Reshaping a minibinder's interface with a head-tail adaptor protein

The starting design is a helical minibinder of 75 residues, and its target is a head-tail adaptor protein from Pseudomonadota.

Starting design: SKELKKLLKKLKKAKDPKEKEEIVDKILAKPEHLKGLWGWSDKTAEIFSKNRENIKKFNPGYLKRLADFLIEQNQ

Target: MLDELKDDITRSLTGTLRPAALYRATTIDDGYGNQVPGGWGSPHACEGVRGSYDAQYAGEAGIPRTAARIELLAGTLDMAPERLDKIEIDGGAWLIVEIEVDPAGVLWVCQCSEATP

The predicted pose of the binder on its target:
């Protein structure tokens, strides 16, 4: 029942939101068994909407004015986003700080800070 | 919102499947109800409300499944 509803809602939204990409940092072996930064991995295409936080809420919660509230359509993404993943959407780059799922289970709601592309 | 709570209350009392579907359709028709129900952004809620007729066309029983979900969530 719930999974069918999520599929219904996802189909209603698929193709209607903004193109986005999720990136996850990689690590590589340095030849001595240590894991060091390897750069961003391959993009995971998805759809989403970039928004902002209500100014009063953001002020009370200590959220910077430049933060973004990015909704990702979960059914268009092939993995769960994590803290420190990068989102590219609408020509901007954003680093995930916190993640929630909406009550319908359809959207990853990402609190993001500005990131370098 | 006050209207959303009233519609959810009516949905809980409805016994006729067609009445349930009509109530759910009224809920989905206004983006502010989706924001209150699921916390969606204005843009996402507006797009979904605009596209609800397409989902009904391609996914028979959509409104019934949504009615059942909302009744369960609001007891």
């Amino acid at each position: 029942m719930l999974d069918e509803l999520k599929d219904d809602i996802t189909r209603s939204l698929t193709g209607t939101l903004r193109p986005a990409a999720l990136y996850r940092a990689t690590t590589i072996d340095d030849g001595y068994g240590n894991q060091v930064p390897g750069g961003w991995g391959s993009p995971h295409a998805c759809e989403g909407v970039r928004g902002s936080y209500d100014a009063q809420y953001a002020g009370e919660a200590g959220i910077p004015r430049t933060a973004a509230r990015i909704e990702l359509l979960a059914g268009t993404l092939d993995m769960a986003p994590e803290r420190l993943d990068k989102i590219e959407i609408d020509g901007g780059a954003w680093l995930i700080v916190e993640i929630e799922v909406d009550p319908a289970g359809v959207l990853w709601v990402c609190q993001c800070s500005e990131a370098t592309p | 919102s006050k209207e959303l709570k009233k519609l959810l209350k009516k949905l809980k009392k409805a016994k006729d499947p067609k009445e349930k579907e009509e109530i759910v359709d009224k809920i989905l028709a206004k983006p502010e109800h989706l924001k209150g129900l699921w916390g969606w952004s204005d843009k996402t809620a507006e797009i979904f409300s605009k596209n609800r007729e397409n989902i009904k066309k391609f996914n028979p029983g959509y409104l019934k499944r949504l009615a059942d979900f909302l009744i369960e969530q609001n007891q």

Every structure and outcome here comes from computational prediction, and none from a laboratory measurement.

The binder's fourth and fifth helices lie along the target's N-terminal helix, from Leu2 to Leu13. The end of its third helix and the following loop meet the target between Asp102 and Leu107, and in that loop Gly39 and Ser41 form hydrogen bonds with target Arg69 and Glu71, respectively. Each round compares one binder mutation with the working design, the best-ranked sequence so far.

1. The first mutation is phenylalanine 69 to isoleucine, in the fifth helix, where the ring rests against target Leu2 and Leu5. Following this mutation, the binder is predicted to bind much less tightly. The variant cannot be placed reliably on the target, so its contacts are unknown. A shorter, branched side chain may fail to cover the leucines. Phe69 stays.

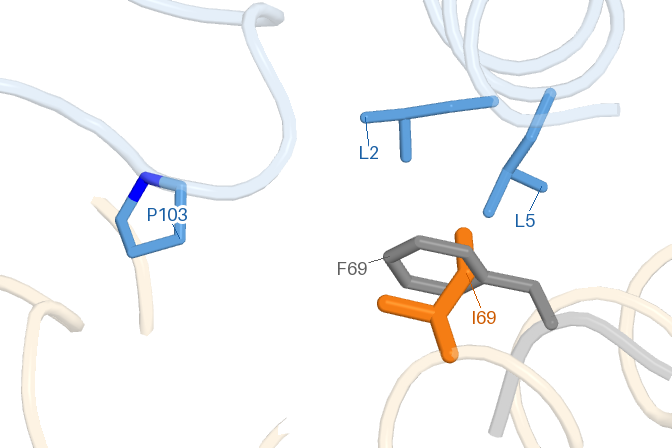
Phenylalanine 69 (gray) to isoleucine (orange), with target Leu2, Leu5 and Pro103 in blue. Only one of the repeated predictions is pictured each time, with dashes for its possible hydrogen bonds; the text counts only contacts that most of the models share.

2. Phenylalanine 48 to lysine alters a fourth-helix residue that touches target Ile9, Ser12 and Leu13. When it is introduced into the working design, predicted binding is weakened. No dependable arrangement of the complex emerges, but burying a charge against this largely nonpolar surface would probably be costly. Phe48 is kept.

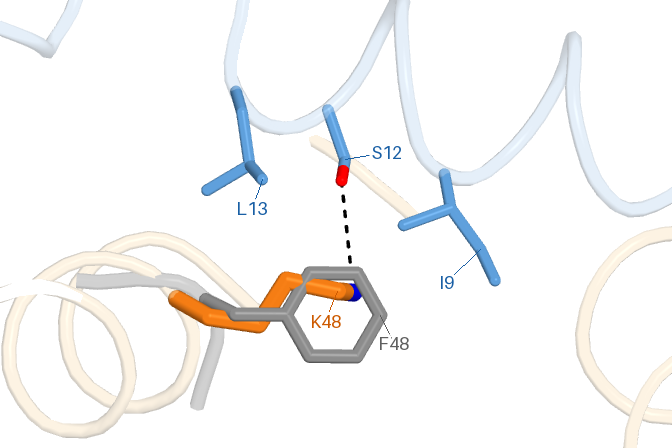
Phenylalanine 48 to lysine, beside target Ile9, Ser12 and Leu13.

3. Threonine 44 to alanine, a turn earlier in that helix, replaces a side chain that contacts target Leu13 and hydrogen-bonds to Glu71. When it comes to this mutation, modelled binding gets worse. The binder's placement is uncertain, though alanine has no hydroxyl for the bond and probably leaves space unfilled. The working design is unchanged.

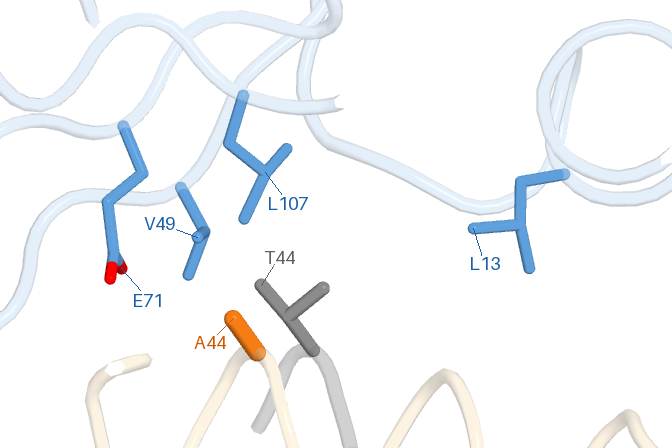
Threonine 44 to alanine, with target Leu13, Val49, Glu71 and Leu107.

4. Threonine 44 to phenylalanine changes the same neighbor of target Leu13 and Glu71. If this mutation is made, the binder is expected to bind better. The ring settles among target Leu13, Leu17, Leu73, Val106 and Leu107, and filling this hydrophobic pocket appears to outweigh the lost hydrogen bond. Elsewhere, binder Lys43 gains a hydrogen bond to the backbone of target Arg50, Asn59 gains one to target Ser12, and Asn51 meets target Leu13. Binder Trp38 and Trp40 leave target Ile9, and Trp40 also leaves Leu13. Phe44 joins the working design.

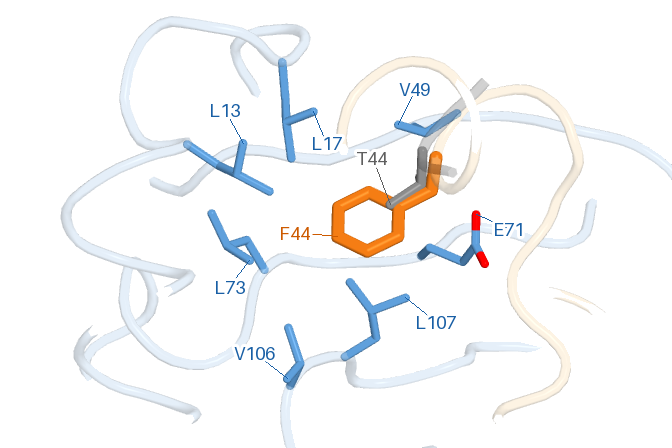
Threonine 44 to phenylalanine, among target Leu13, Leu17, Glu71, Leu73, Val106 and Leu107.

5. Phenylalanine 44 to leucine puts an aliphatic side chain where the ring meets target Leu13, Leu17, Leu73, Val106 and Leu107. Following this mutation, the binder is predicted to hold the target far less tightly. The modelled complex is too uncertain to supply contacts. Hydrophobicity alone seems insufficient, and the pocket may need the ring's size and flat shape. Phe44 remains.

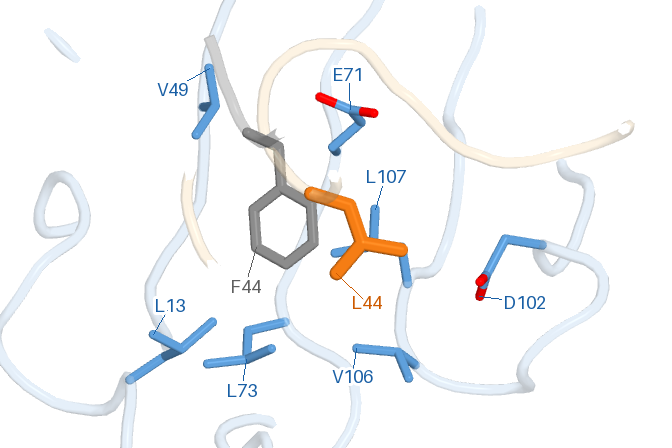
Phenylalanine 44 to leucine, with the variant overlaid on the earlier design's pose, near target Leu13, Leu73, Val106 and Leu107.

6. Tryptophan 38 to phenylalanine changes the third-helix ring that lies against target Pro103 and Ala104. When it is introduced, computed binding is improved. Phe38 touches the same residues, and binder Phe69 now reaches target Pro103 too. The smaller ring may let the binder settle more closely around this target loop. Phe38 is carried forward with Phe44.

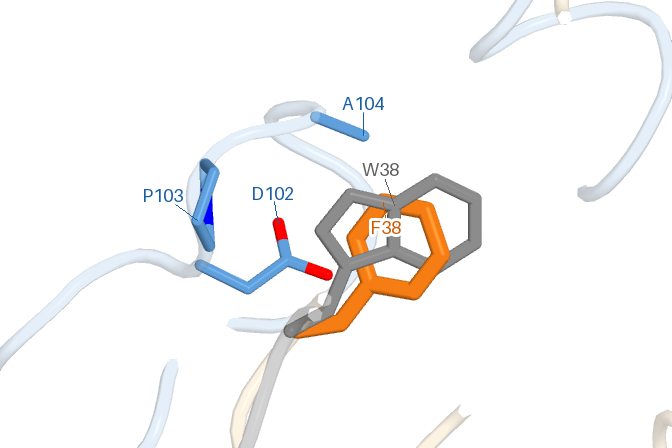
Tryptophan 38 to phenylalanine, beside target Asp102, Pro103 and Ala104.

7. Isoleucine 55 to arginine affects a fourth-helix contact with target Ser12 and Leu13. With this mutation, predicted binding gets worse. Arginine keeps only the Ser12 contact. Binder Phe48 picks up target Leu13, but Asn59 loses its bond to target Ser12 and Tyr62 parts from target Leu5. The long, charged side chain probably disturbs the fit along the target helix. Ile55 stays.

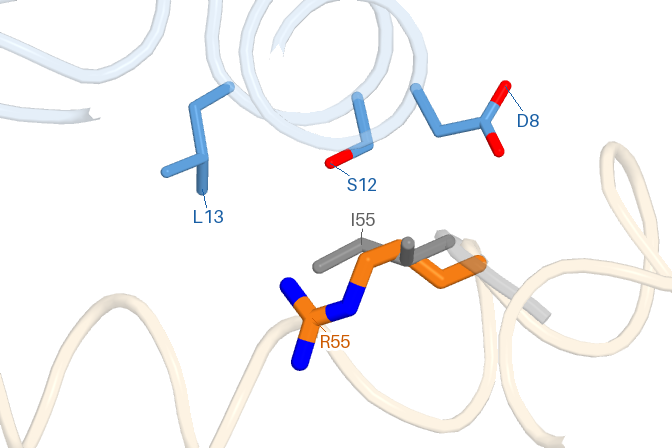
Isoleucine 55 to arginine, with target Asp8, Ser12 and Leu13.

8. Phenylalanine 44 to methionine returns to the pocket lined by target Leu13, Leu17, Leu73, Val106 and Leu107. If it is made, the binder is expected to bind far worse. Methionine touches target Val49 and Glu71 in place of Leu73 and Val106. Neighboring contacts rearrange too, with binder Trp40 trading target Val106 for Ile9 and Asn59 losing its bond to target Ser12. As with leucine, an aliphatic chain apparently cannot fill the space as the ring does. Phe44 is retained.

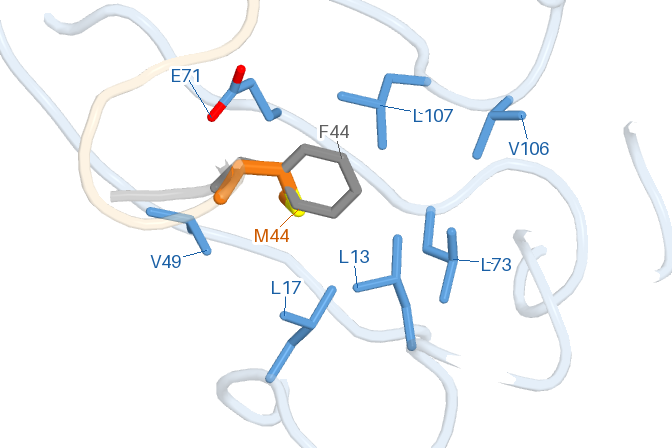
Phenylalanine 44 to methionine, among target Leu13, Leu17, Val49, Glu71, Leu73, Val106 and Leu107.

9. Phenylalanine 38 to isoleucine replaces the ring beside target Pro103 and Ala104. Following this mutation, the binder is predicted to bind much less tightly. Ile38 reaches Pro103 but not Ala104, while binder Gln73 gains a contact with target Pro103. Since both tryptophan and phenylalanine span these loop residues, an aromatic face probably suits the surface better than a short, branched chain. Phe38 stays.

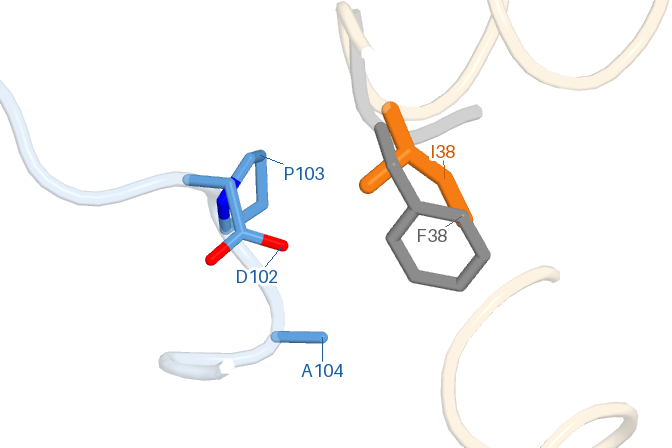
Phenylalanine 38 to isoleucine, next to target Asp102, Pro103 and Ala104.

10. Asparagine 59 to histidine changes a loop residue that leans on target Asp8 and hydrogen-bonds to its backbone, as well as to Arg11 and Ser12. When it is introduced, modelled binding is weakened. Histidine bonds to target Asp8 and touches Arg11, but the bonds to Arg11 and Ser12 are gone, and binder Tyr62 and Phe69 lose target Leu5. The compact amide, both donor and acceptor, seems better matched to this polar cluster. Asn59 is kept.

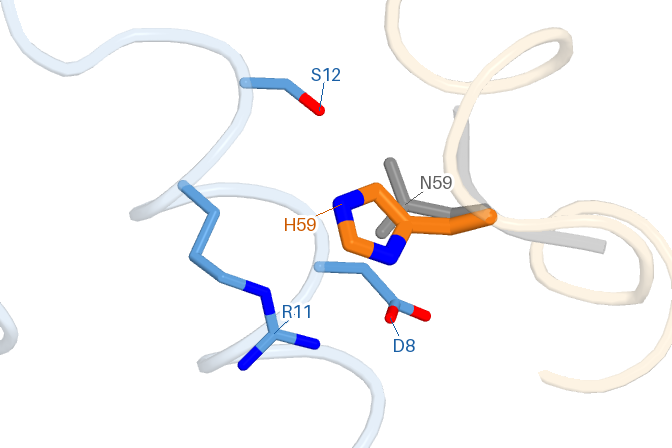
Asparagine 59 to histidine, with target Asp8, Arg11 and Ser12.

11. Isoleucine 47 to leucine moves the branch point of a fourth-helix side chain that touches target Leu17. When it comes to this mutation, computed binding gets worse. Leucine keeps that contact and adds target Thr16, so the contacts do not explain the decline. Ile47 remains.

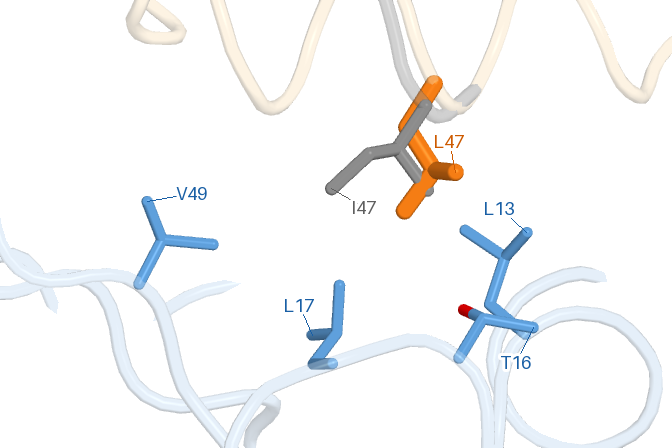
Isoleucine 47 to leucine, near target Leu13, Thr16, Leu17 and Val49.

12. Lysine 43 to glutamate reverses a charge in the fourth helix, where lysine lies against target Val49 and hydrogen-bonds to the backbone of Arg50. If it is made, the binder is expected to bind less well. Glutamate keeps the Val49 contact but loses the bond, probably because its carboxylate cannot donate a hydrogen to a backbone carbonyl. Lys43 stays.

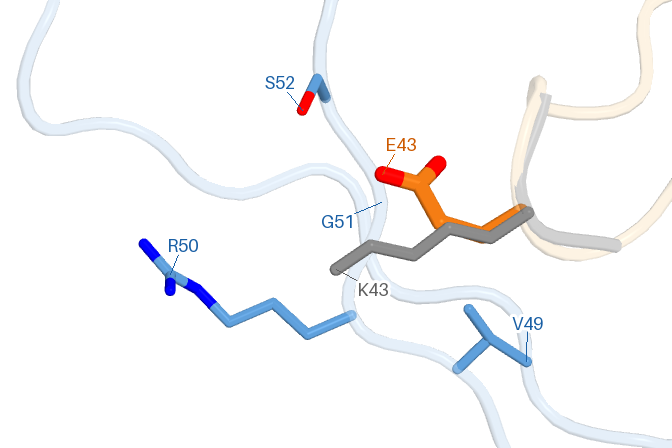
Lysine 43 to glutamate, alongside target Val49, Arg50, Gly51 and Ser52.

13. Asparagine 59 to tyrosine revisits the loop residue bonded to target Asp8, Arg11 and Ser12. Following this mutation, the binder is predicted to bind far less tightly. Tyrosine touches those residues without hydrogen-bonding to any, while binder Tyr62 loses target Asp8 and Arg65 loses target Glu4. Together with histidine, this suggests that bulk cannot substitute for well-placed hydrogen bonds here. Asn59 is retained.

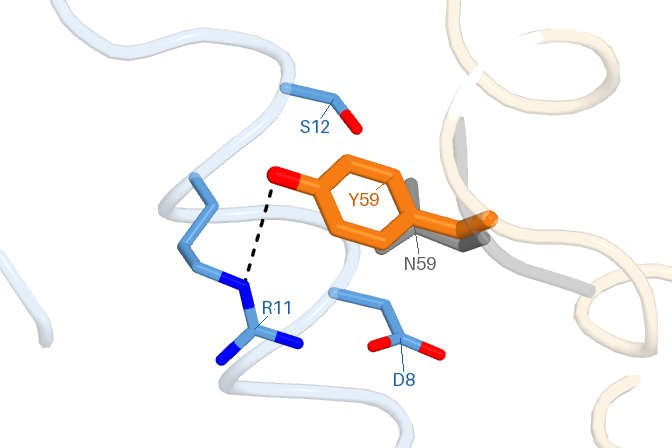
Asparagine 59 to tyrosine, beside target Asp8, Arg11 and Ser12.

14. Leucine 66 to methionine changes a fifth-helix residue that sits against target Leu5. When it is introduced, predicted binding is greatly improved. Methionine touches the same leucine, and binder Phe38 loses target Pro103, so the contacts alone do not account for the gain. The flexible, unbranched chain may simply fit more comfortably. Met66 joins Phe38 and Phe44 in the working design.

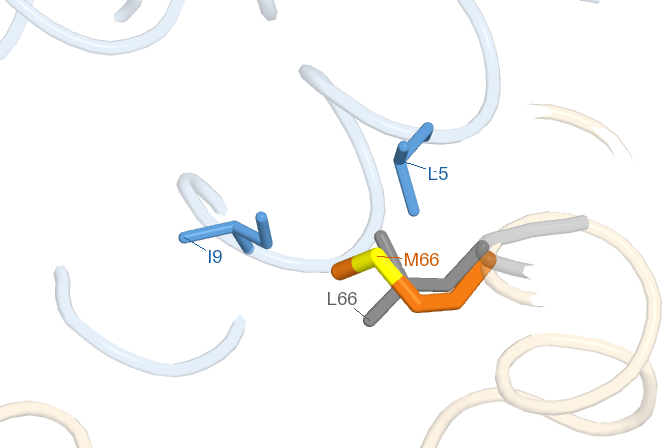
Leucine 66 to methionine, with target Leu5 and Ile9.

15. Arginine 65 to lysine alters the adjacent residue, which contacts target Glu4 and forms a salt bridge with Asp8. With this mutation, modelled binding stays about where it was. Lysine preserves both interactions, although binder Tyr62 loses touch with target Asp8. Either positive side chain appears to suit this acidic patch. The working design keeps Arg65.

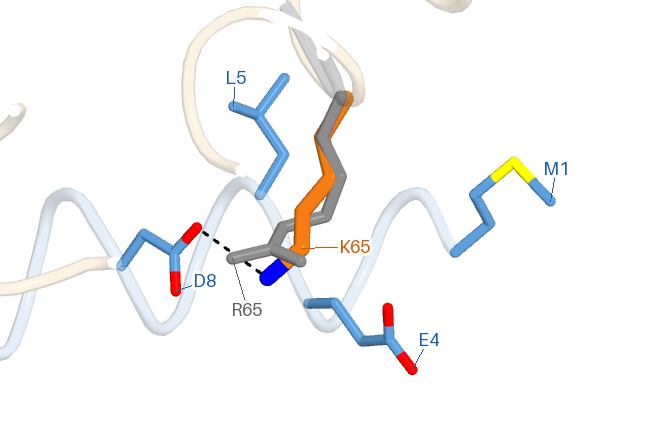
Arginine 65 to lysine, near target Met1, Glu4, Leu5 and Asp8.

16. Methionine 66 to tyrosine places a ring where methionine meets target Leu5. If it is made, the binder is expected to bind far worse. Tyrosine reaches target Leu5 and Ile9, and binder Phe38 regains target Pro103, but Tyr62 loses target Leu5. The rigid, bulky ring may crowd a space to which methionine can adapt. Met66 stays.

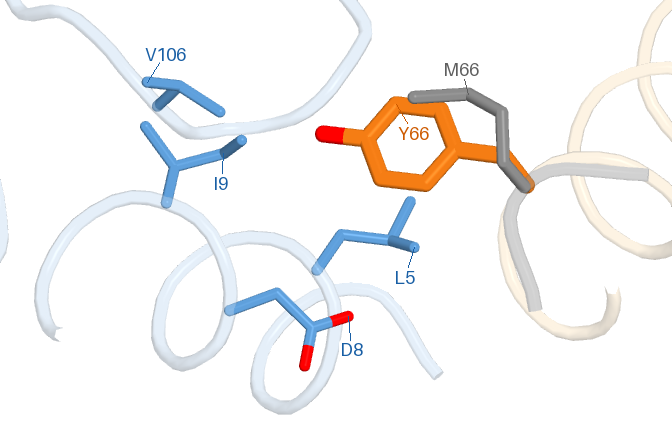
Methionine 66 to tyrosine, with target Leu5, Asp8, Ile9 and Val106.

The best design of the series combines tryptophan 38 to phenylalanine, threonine 44 to phenylalanine and leucine 66 to methionine. It is predicted to bind far better than the starting design, and its interface is modelled with confidence.

Final design: SKELKKLLKKLKKAKDPKEKEEIVDKILAKPEHLKGLFGWSDKFAEIFSKNRENIKKFNPGYLKRMADFLIEQNQ

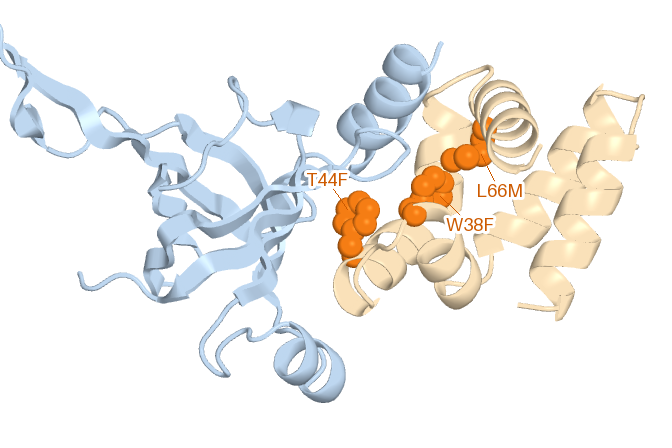
The final complex, with the target in pale blue, the binder in pale orange and the side chains that differ from the start as orange spheres.

Against this target, the predictions favor hydrophobic side chains of particular shapes. Phenylalanine does best at binder position 44, in the pocket around target Leu13, Leu17, Val106 and Leu107, and at position 38, beside target Ala104. Along the target's N-terminal helix and just beyond it, they favor methionine at 66, phenylalanine at 48 and 69, and isoleucine at 47 and 55.

Around this core, the predictions favor asparagine at 59 for target Asp8, Arg11 and Ser12, lysine at 43 for the backbone of target Arg50, and either arginine or lysine at 65 for target Asp8. Binder Gly39, Trp40, Ser41, Asn51 and Tyr62 also contact the target, but their alternatives are untested.

The changes to avoid, by these predictions, are aliphatic replacements for the rings at 38, 44 and 69, positive charges at 48 and 55, a negative charge at 43, and rings at 59 and 66.